Side-chain swaps in a nanobody designed against acetolactate synthase

The target was acetolactate synthase from Roseobacteraceae, possibly a single domain of it: MLALTSPALAVDVPSGQPVELQEVLVDNLGTETWLRFRFIAPRIAREWGEIGFADAEPDMVHLCETLALPYIAEYGLKGEVIVISLADRATEFGVADPDATQFFEAYRPVDNTCIWEGL

The starting nanobody, numbered sequentially rather than by an antibody scheme, was: EVQLVESGGGLVQPGGSLTLSCAASGFTVSYYLMAWYRQAPGKKRELVAYITFDGYTRDMDSVKGRFTISRDNAKNSVYLQMNSLRAEDTAVYYCAKISMDIPSDDRDLYAYWGQGTLVTVSS

This is the structural model for those sequences.
Amino acid sequence: MLALTSPALAVDVPSGQPVELQEVLVDNLGTETWLRFRFIAPRIAREWGEIGFADAEPDMVHLCETLALPYIAEYGLKGEVIVISLADRATEFGVADPDATQFFEAYRPVDNTCIWEGL
Amino acid sequence: EVQLVESGGGLVQPGGSLTLSCAASGFTVSYYLMAWYRQAPGKKRELVAYITFDGYTRDMDSVKGRFTISRDNAKNSVYLQMNSLRAEDTAVYYCAKISMDIPSDDRDLYAYWGQGTLVTVSS
């Protein structure tokens, strides 16, 4: 698995919640490559946050189409699937954190859109 | 230690119904994305339905309107209600705990899997 370090990047999303890019990972799964865009979104926290999955899902589609696709083009990344993840705090990839809240979805890029792939 | 135990599979006629159960231990189901997958002979394992920590549910197009995932937090269990069953639903059904931020080298998209329960739809 390859990691691309990125600076923190605040982005606008449909719900209006604060969202910041934590990192981008190139995750090779043998027969395909998954491009993981990991975001921090504090307001999804299950104990006190106001943002549930129904509100966050449009945000993730938006992030895929407006941030991930341009990023992939700019840096020449190769991958079949884009994963958008939101966590209520910075988390280390591959390390379980039972206190953290996460939402995520997988998409397939088609033209300039992200088509929901399922998990 | 994480464990998932599926049950409720069996032989059923087309148009029938079954309820699958998944008893979890070693973690709290309401903290994670929980899902049902299935694998028919000679096919890849495919997602059937999932439930988020905040209770949002989604069923895939292949089962849309026929299968419903649900959760009982007090029993730490997840269920799949399967209605209007068809021959093409014949498969081994797996409960999964989906942990999005684990390496891909282990399982389909970072899942812990049960041993599965067989559903056979046949007249």

All structures and outcomes here were computed, not measured in an assay.

Round 1 applied p.Tyr50Asn + p.Thr52Leu to the starting design, the first reference (the best design so far). Both CDR2 residues rested against target Phe53, and Tyr50 also touched target Trp116 and hydrogen-bonded to Glu105. The predicted effect on binding was a large reduction. The variant could not be placed reliably, so its contacts were unknown. Losing an aromatic ring or crowding target Phe53 with leucine could each have been responsible.

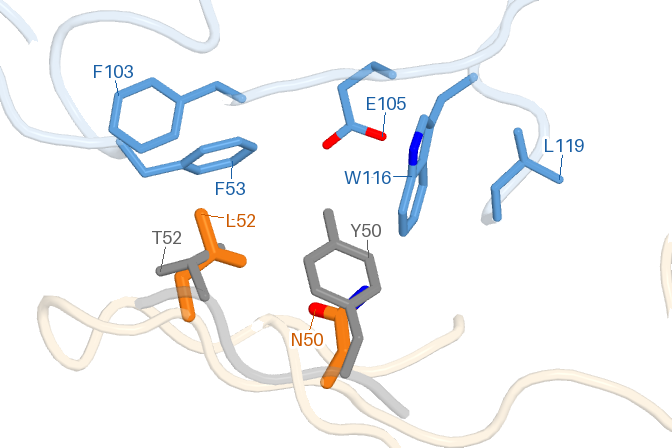
The p.Tyr50Asn + p.Thr52Leu swaps, with old side chains gray, new ones orange, and target residues including Phe53, Glu105 and Trp116 blue. In every panel, a dashed line is a polar contact in that particular model; only those that persist from model to model count as bonds in the text.

Round 2 tried p.Ile102Asp in CDR3, where the isoleucine only grazed target Phe93 and Gly94. The variant was predicted to be strongly affinity-lowering. No trustworthy complex emerged, and such light contacts did not explain so large a change. Possibly a second negative charge beside binder Asp101 disturbed the loop.

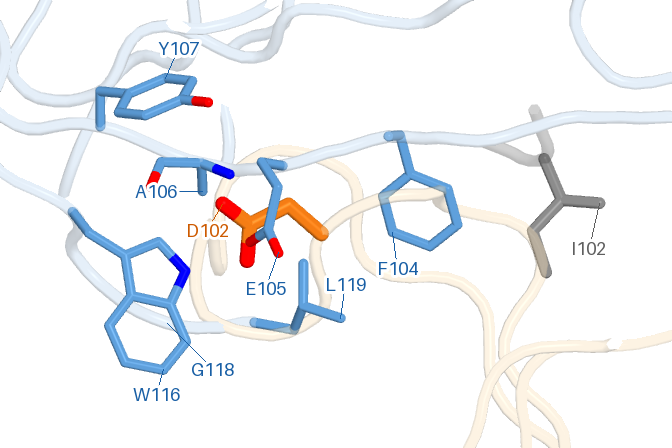
The p.Ile102Asp variant laid onto the reference pose, with target Phe104, Glu105 and Trp116.

Round 3 made p.Ile98Val, shortening a CDR3 side chain that leaned on target Phe104. Relative to the reference, the swap weakened the predicted association. The new geometry was uncertain, but valine is just one carbon smaller, which suggested that reaching the target's ring mattered.

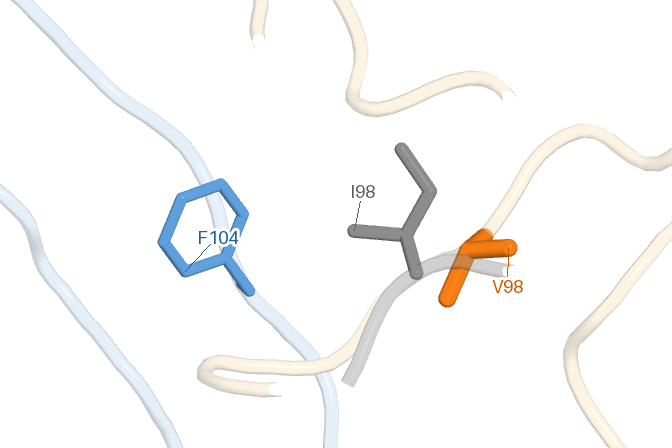
The p.Ile98Val swap beside target Phe104.

Round 4 combined p.Thr52Ile + p.Tyr110Gln. Binder Thr52 touched target Phe53, while Tyr110 in CDR3 lay against target Arg36 and hydrogen-bonded to it and to Asp27. The prediction flagged the pair as probably looser than the reference. There was no dependable pose to inspect. Glutamine can hydrogen-bond but lacks tyrosine's flat face, and isoleucine is bulkier than threonine, so either might have fitted less well.

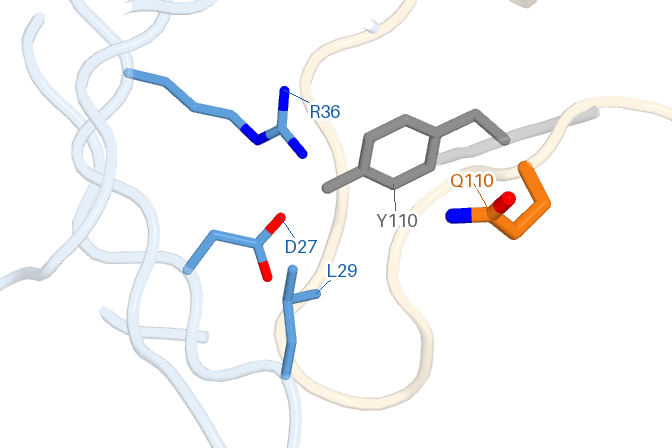
The p.Tyr110Gln swap overlaid on the reference pose, with target Asp27, Leu29 and Arg36.

Round 5 tested p.Tyr56Leu + p.Asp101Thr. Tyr56 in CDR2 covered the target's helical Phe53 and Ala54. Asp101 in CDR3 formed a salt bridge with target Arg38, touched Phe93, and hydrogen-bonded to Gln102 and, backbone to backbone, Gly94. The pair made for a much worse predicted binder. Its placement was unresolved. Threonine cannot supply the charge for a salt bridge, a plausible cost, though the missing ring at position 56 may also have counted.

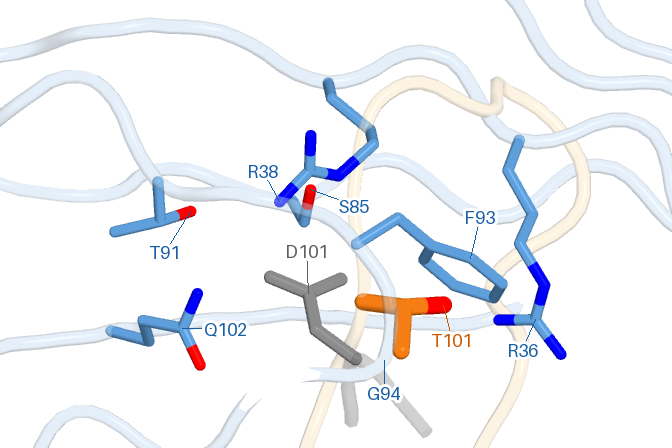
The p.Asp101Thr swap superposed on the reference pose, with target Arg38, Phe93 and Gln102.

Round 6 introduced p.Ile98Tyr + p.Asp101Ile, changing residues that met target Phe104 and Arg38, respectively. When the pair was modeled, the complex was greatly destabilized. No clear arrangement remained. Isoleucine would put a hydrocarbon against a charged, polar patch, and tyrosine might have been too large beside target Phe104.

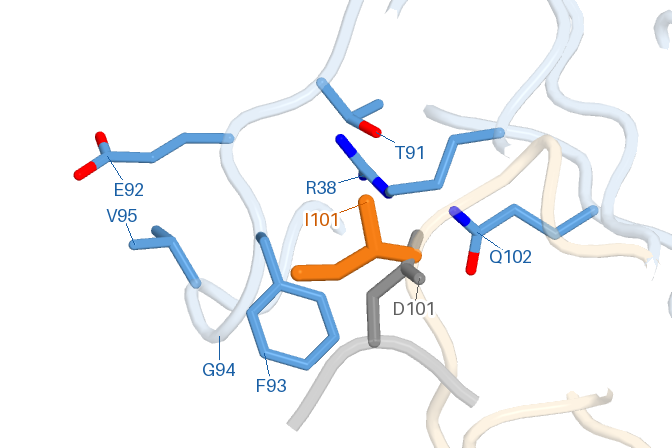
The p.Asp101Ile swap laid onto the reference pose, with target Arg38, Gly94 and Gln102.

Round 7 paired p.Asp54Leu + p.Tyr110Asn. Asp54 in CDR2 sat against target Gly52 and Phe53 and hydrogen-bonded to the latter's backbone, while binder Tyr110 engaged target Asp27 and Arg36. Judged against the reference, the computed effect on binding was a steep reduction. The new contacts could not be established. Leucine's side chain cannot accept a hydrogen bond and asparagine has much less reach than tyrosine, so both loops may have lost some grip.

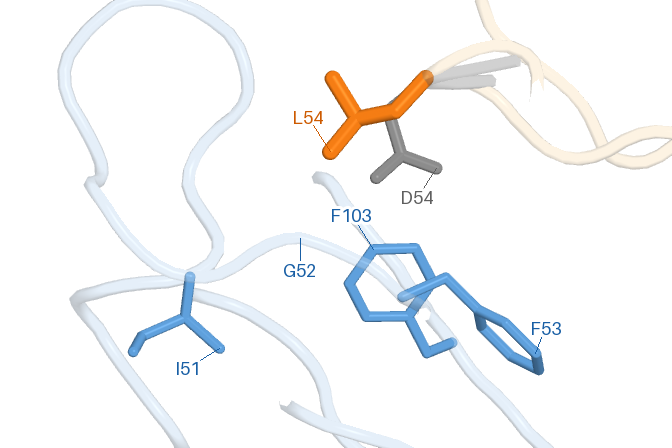
The p.Asp54Leu swap overlaid on the reference pose, with target Gly52, Phe53 and Phe103.

Round 8 tried p.Tyr31Asp + p.Ser104Met. Tyr31 in CDR1 rested on target Arg46, and Ser104 in CDR3 hydrogen-bonded to target Asp27. The variant was predicted to be roughly affinity-preserving, and the reference stayed. Asp31 only brushed target Arg46, Met104 traded the hydrogen bond for contact with target Trp34, and binder Arg58 added packing against target Glu57. Either both positions were tolerant or gains offset losses.

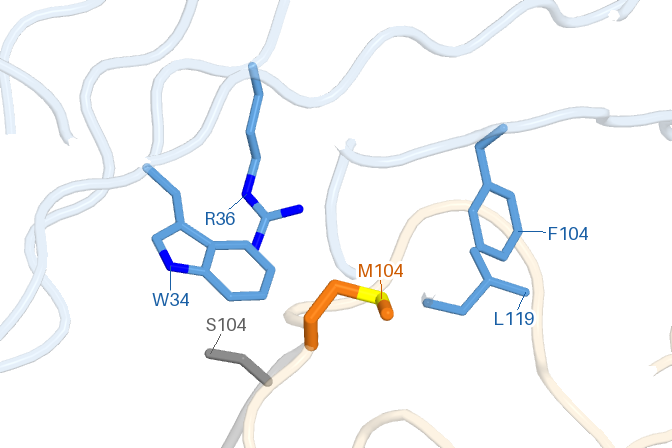
The p.Ser104Met swap, with the old binder laid onto the new pose and target Trp34 and Arg36 drawn.

Round 9 made p.Leu33Trp + p.Thr52Met. Leu33 in CDR1 touched target Phe104, and binder Thr52 touched target Phe53. Relative to the reference, the pair greatly weakened the predicted association. The pose was unreliable, but both side chains grew, making crowding a reasonable guess. Larger residues at position 52 had repeatedly fared poorly, though always alongside another swap.

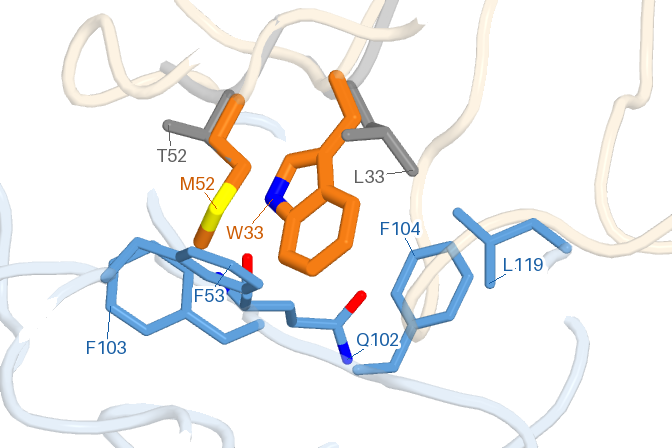
The p.Leu33Trp + p.Thr52Met variant superposed on the reference pose, with target Phe53, Phe103 and Phe104.

Round 10 tested p.Leu33Tyr alone, replacing the same leucine beside target Phe104. The prediction flagged it as probably tighter, and it became the reference. Tyr33 kept that contact, reached target Phe103 and Leu119, and hydrogen-bonded to the backbone of target Phe104. Binder Arg58 also gained contact with target Phe53. Tyrosine seemed to suit this strand because its ring could cover hydrophobic side chains while its hydroxyl satisfied a polar backbone group.

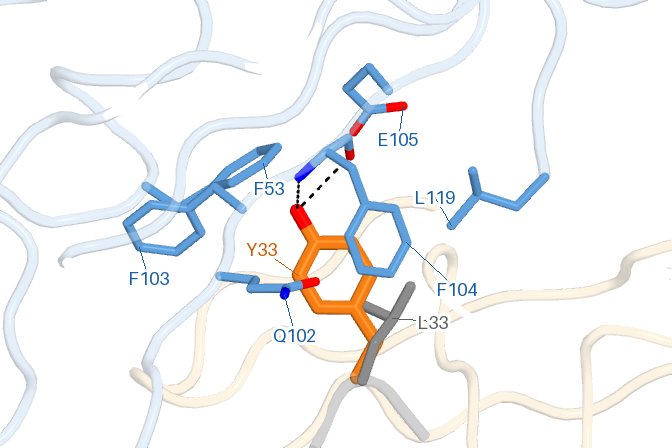
The p.Leu33Tyr swap among target Phe103, Phe104 and Leu119.

Round 11 introduced p.Phe53Pro + p.Met100Leu. The binder's own Phe53, in CDR2, touched target Arg46, Thr101 and Phe103. Met100 in CDR3 lay against target Trp34, Val83 and Phe104, with its backbone hydrogen-bonded to target Arg36. The pair made for a better predicted binder and was carried forward. Pro53 retained only target Phe103, while Leu100 kept methionine's partners except Val83. Binder Asp54 gained packing on target Phe53 as binder Arg58 lost it, and binder Asp101 lost a hydrogen bond to target Thr91. These contacts did not explain the gain. Proline may have stiffened CDR2, or the less flexible leucine may have cost less to immobilize.

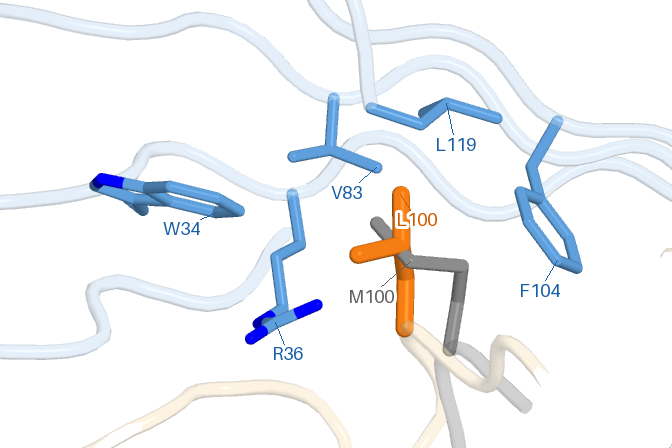
The p.Met100Leu swap with target Trp34, Arg36, Val83 and Phe104.

Round 12 tried p.Asp54Gln. The aspartate nestled against target Gly52, Phe53 and Phe103 and still hydrogen-bonded to the Phe53 backbone. When the swap was modeled, the complex was severely destabilized. No credible pose resulted. A short carboxylate is well suited to accepting a backbone hydrogen bond at the start of a helix, and the longer, neutral glutamine probably could not reproduce that fit.

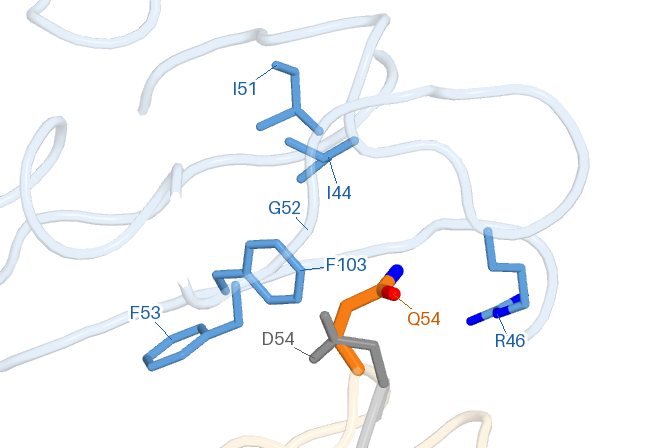
The p.Asp54Gln swap with target Gly52, Phe53 and Phe103.

Round 13 combined p.Tyr33His + p.Asp105Phe. In the reference, Tyr33 touched target Phe53, Phe103, Phe104 and Leu119 and bonded to the Phe104 backbone, whereas Asp105 in CDR3 skimmed target Leu29. The predicted effect on binding was a reduction. His33 kept only target Phe53 and Phe104, without the hydrogen bond, and binder Tyr50 lost target Leu119. Phe105 still hardly met target Leu29. The smaller ring at position 33 looked the likelier cause, although it was not tested alone.

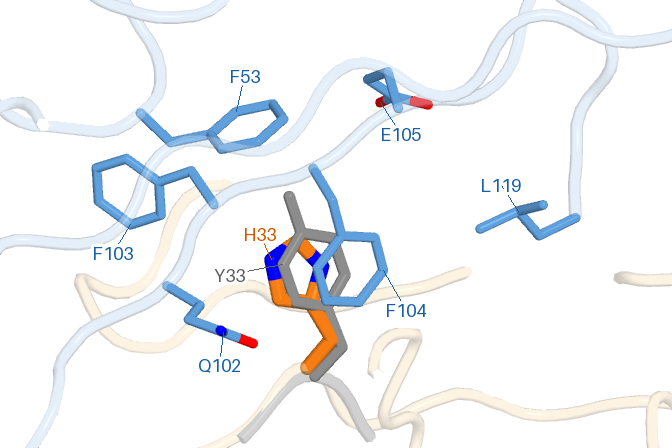
The p.Tyr33His swap with target Phe53, Phe103, Phe104 and Leu119.

Round 14 made p.Tyr31Thr + p.Ser99Asp. Binder Tyr31 leaned on target Arg46, and Ser99 in CDR3 made glancing contact with target Phe104. The variant was predicted to be affinity-enhancing and became the reference. Thr31 merely grazed target Arg46 and Pro98, as Asp99 did target Gln102 and Phe104. Binder Tyr50, Leu100 and Asp101 gained packing on target Phe53, Glu105 and Gln102, respectively. Meanwhile, binder Tyr50 lost its hydrogen bond to target Glu105, and binder Arg58 left target Trp116. The benefit may have come from a resettling of the interface, and neither swap could be credited separately.

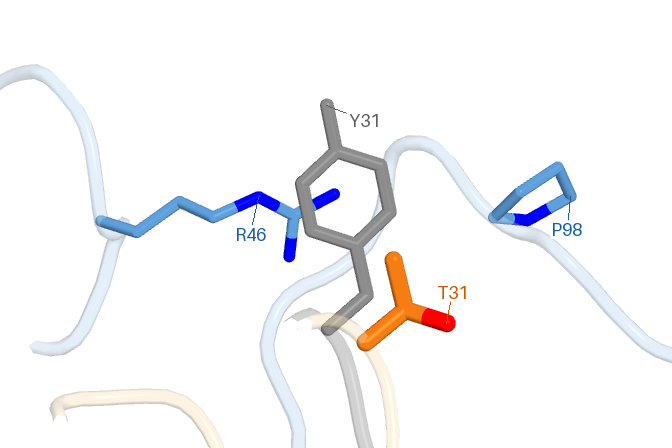
The p.Tyr31Thr swap near target Arg46 and Pro98.

Round 15 tested p.Tyr50Pro + p.Pro103Tyr. Binder Tyr50 spanned target Phe53, Trp116 and Leu119, and Pro103 in CDR3 touched target Phe93. Relative to the reference, the pair weakened the computed association. Tyr103 kept the contact with target Phe93, but Pro50 scarcely reached even Leu119. Binder Leu47 and Arg58 picked up target Trp116, and Arg58 formed a salt bridge with target Glu105, apparently too little to replace the ring at position 50.

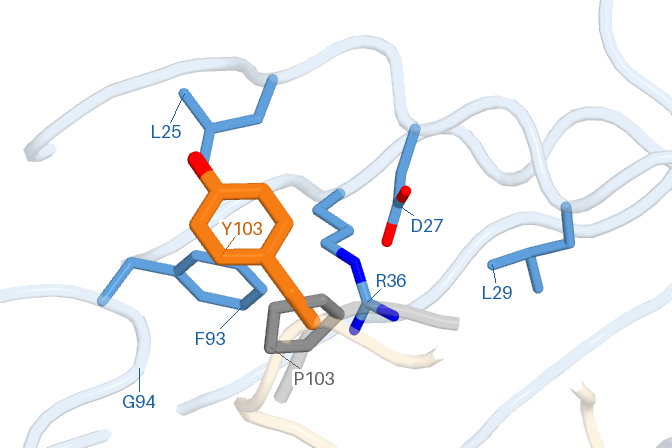
The p.Pro103Tyr swap with target Arg36, Phe93 and Gly94.

Round 16 paired p.Leu100His + p.Arg107Glu in CDR3. Leu100 lay against target Trp34, Phe104 and Glu105, and binder Arg107 also touched Trp34. The prediction flagged the variant as probably much looser than the reference. His100 kept the backbone hydrogen bond to target Arg36 and both aromatic neighbors but lost Glu105. Glu107 stayed on target Trp34, with its negative charge close to target Glu32. Other contacts shifted both ways, including loss of the hydrogen bond from binder Tyr37 to target Leu119. Charge repulsion and a polar ring in a hydrophobic site were both plausible costs.

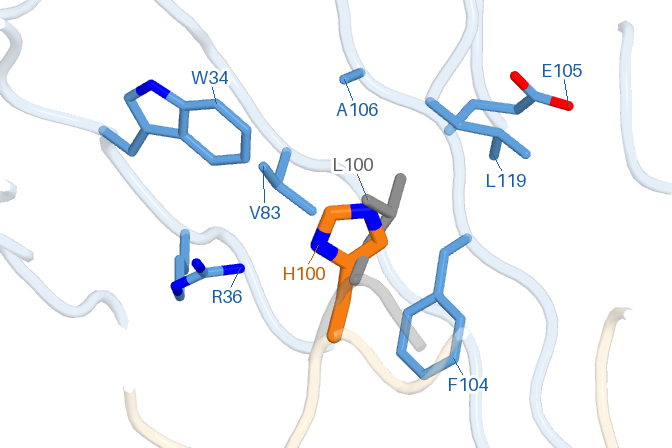
The p.Leu100His swap with target Trp34, Arg36, Phe104 and Glu105.

Round 17 introduced p.Asp54Tyr + p.Asp101Asn. Binder Asp54 touched target Gly52 and Phe103 and bonded to the Phe53 backbone, while binder Asp101 paired with target Arg38 and contacted Phe93 and Gln102. The pair made for a far worse predicted binder. It could not be positioned with confidence. Asparagine keeps aspartate's shape without its charge, and tyrosine is much bulkier, so either polar anchor may have failed.

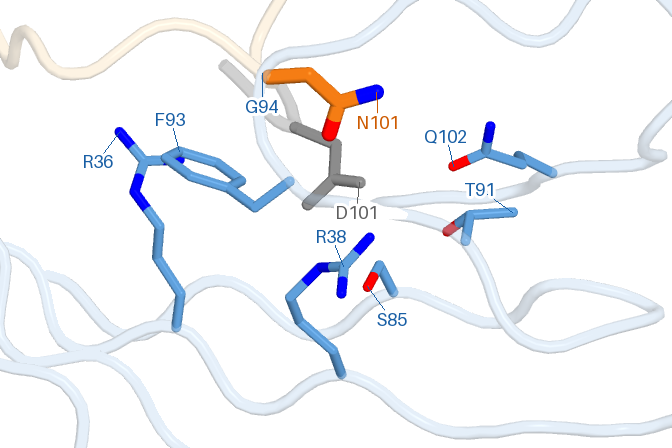
The p.Asp101Asn swap laid onto the reference pose, with target Arg38, Phe93 and Gln102.

The best design overall came from round 14 and was predicted to bind far better than the start. It carried p.Tyr31Thr + p.Leu33Tyr + p.Phe53Pro + p.Ser99Asp + p.Met100Leu, giving: EVQLVESGGGLVQPGGSLTLSCAASGFTVSTYYMAWYRQAPGKKRELVAYITPDGYTRDMDSVKGRFTISRDNAKNSVYLQMNSLRAEDTAVYYCAKIDLDIPSDDRDLYAYWGQGTLVTVSS

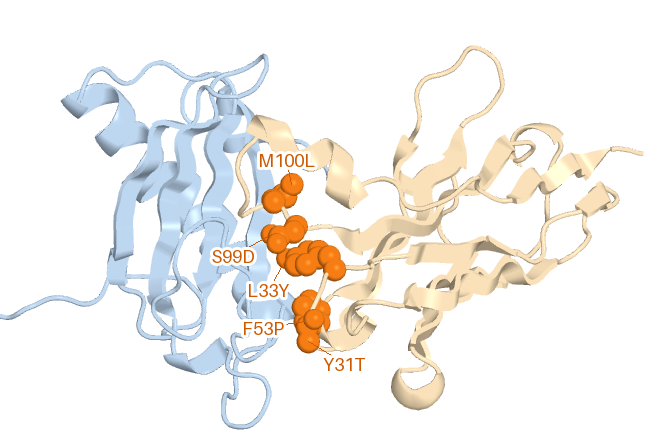
The whole final complex, with the target pale blue, the binder pale orange and the side chains that differ from the start as orange spheres.

The predictions favored a binder that covered the target's hydrophobic surface with well-sized side chains. Tyrosine at binder position 33 was the clearest case, combining contact around target Phe103 and Phe104 with a hydrogen bond to the backbone. Isoleucine was preferred to valine at 98. With less certainty, since their swaps came in pairs, the predictions also favored aromatic rings at 50 and 56 and a small threonine at 52 around target Phe53, along with proline at binder position 53 and leucine at 100.

They also favored short, acidic anchors: binder Asp54 against the backbone of target Phe53 and, on paired evidence only, binder Asp101 against target Arg38. Binder position 31 did not appear to need its ring, and threonine there did well together with aspartate at 99. The changes to avoid were replacing either anchor, shrinking the rings at 33 or 50, and putting aspartate at 102. Histidine at 100, glutamate at 107 near target Glu32, and amides in place of binder Tyr110 also warranted caution, having appeared only in pairs predicted to bind worse.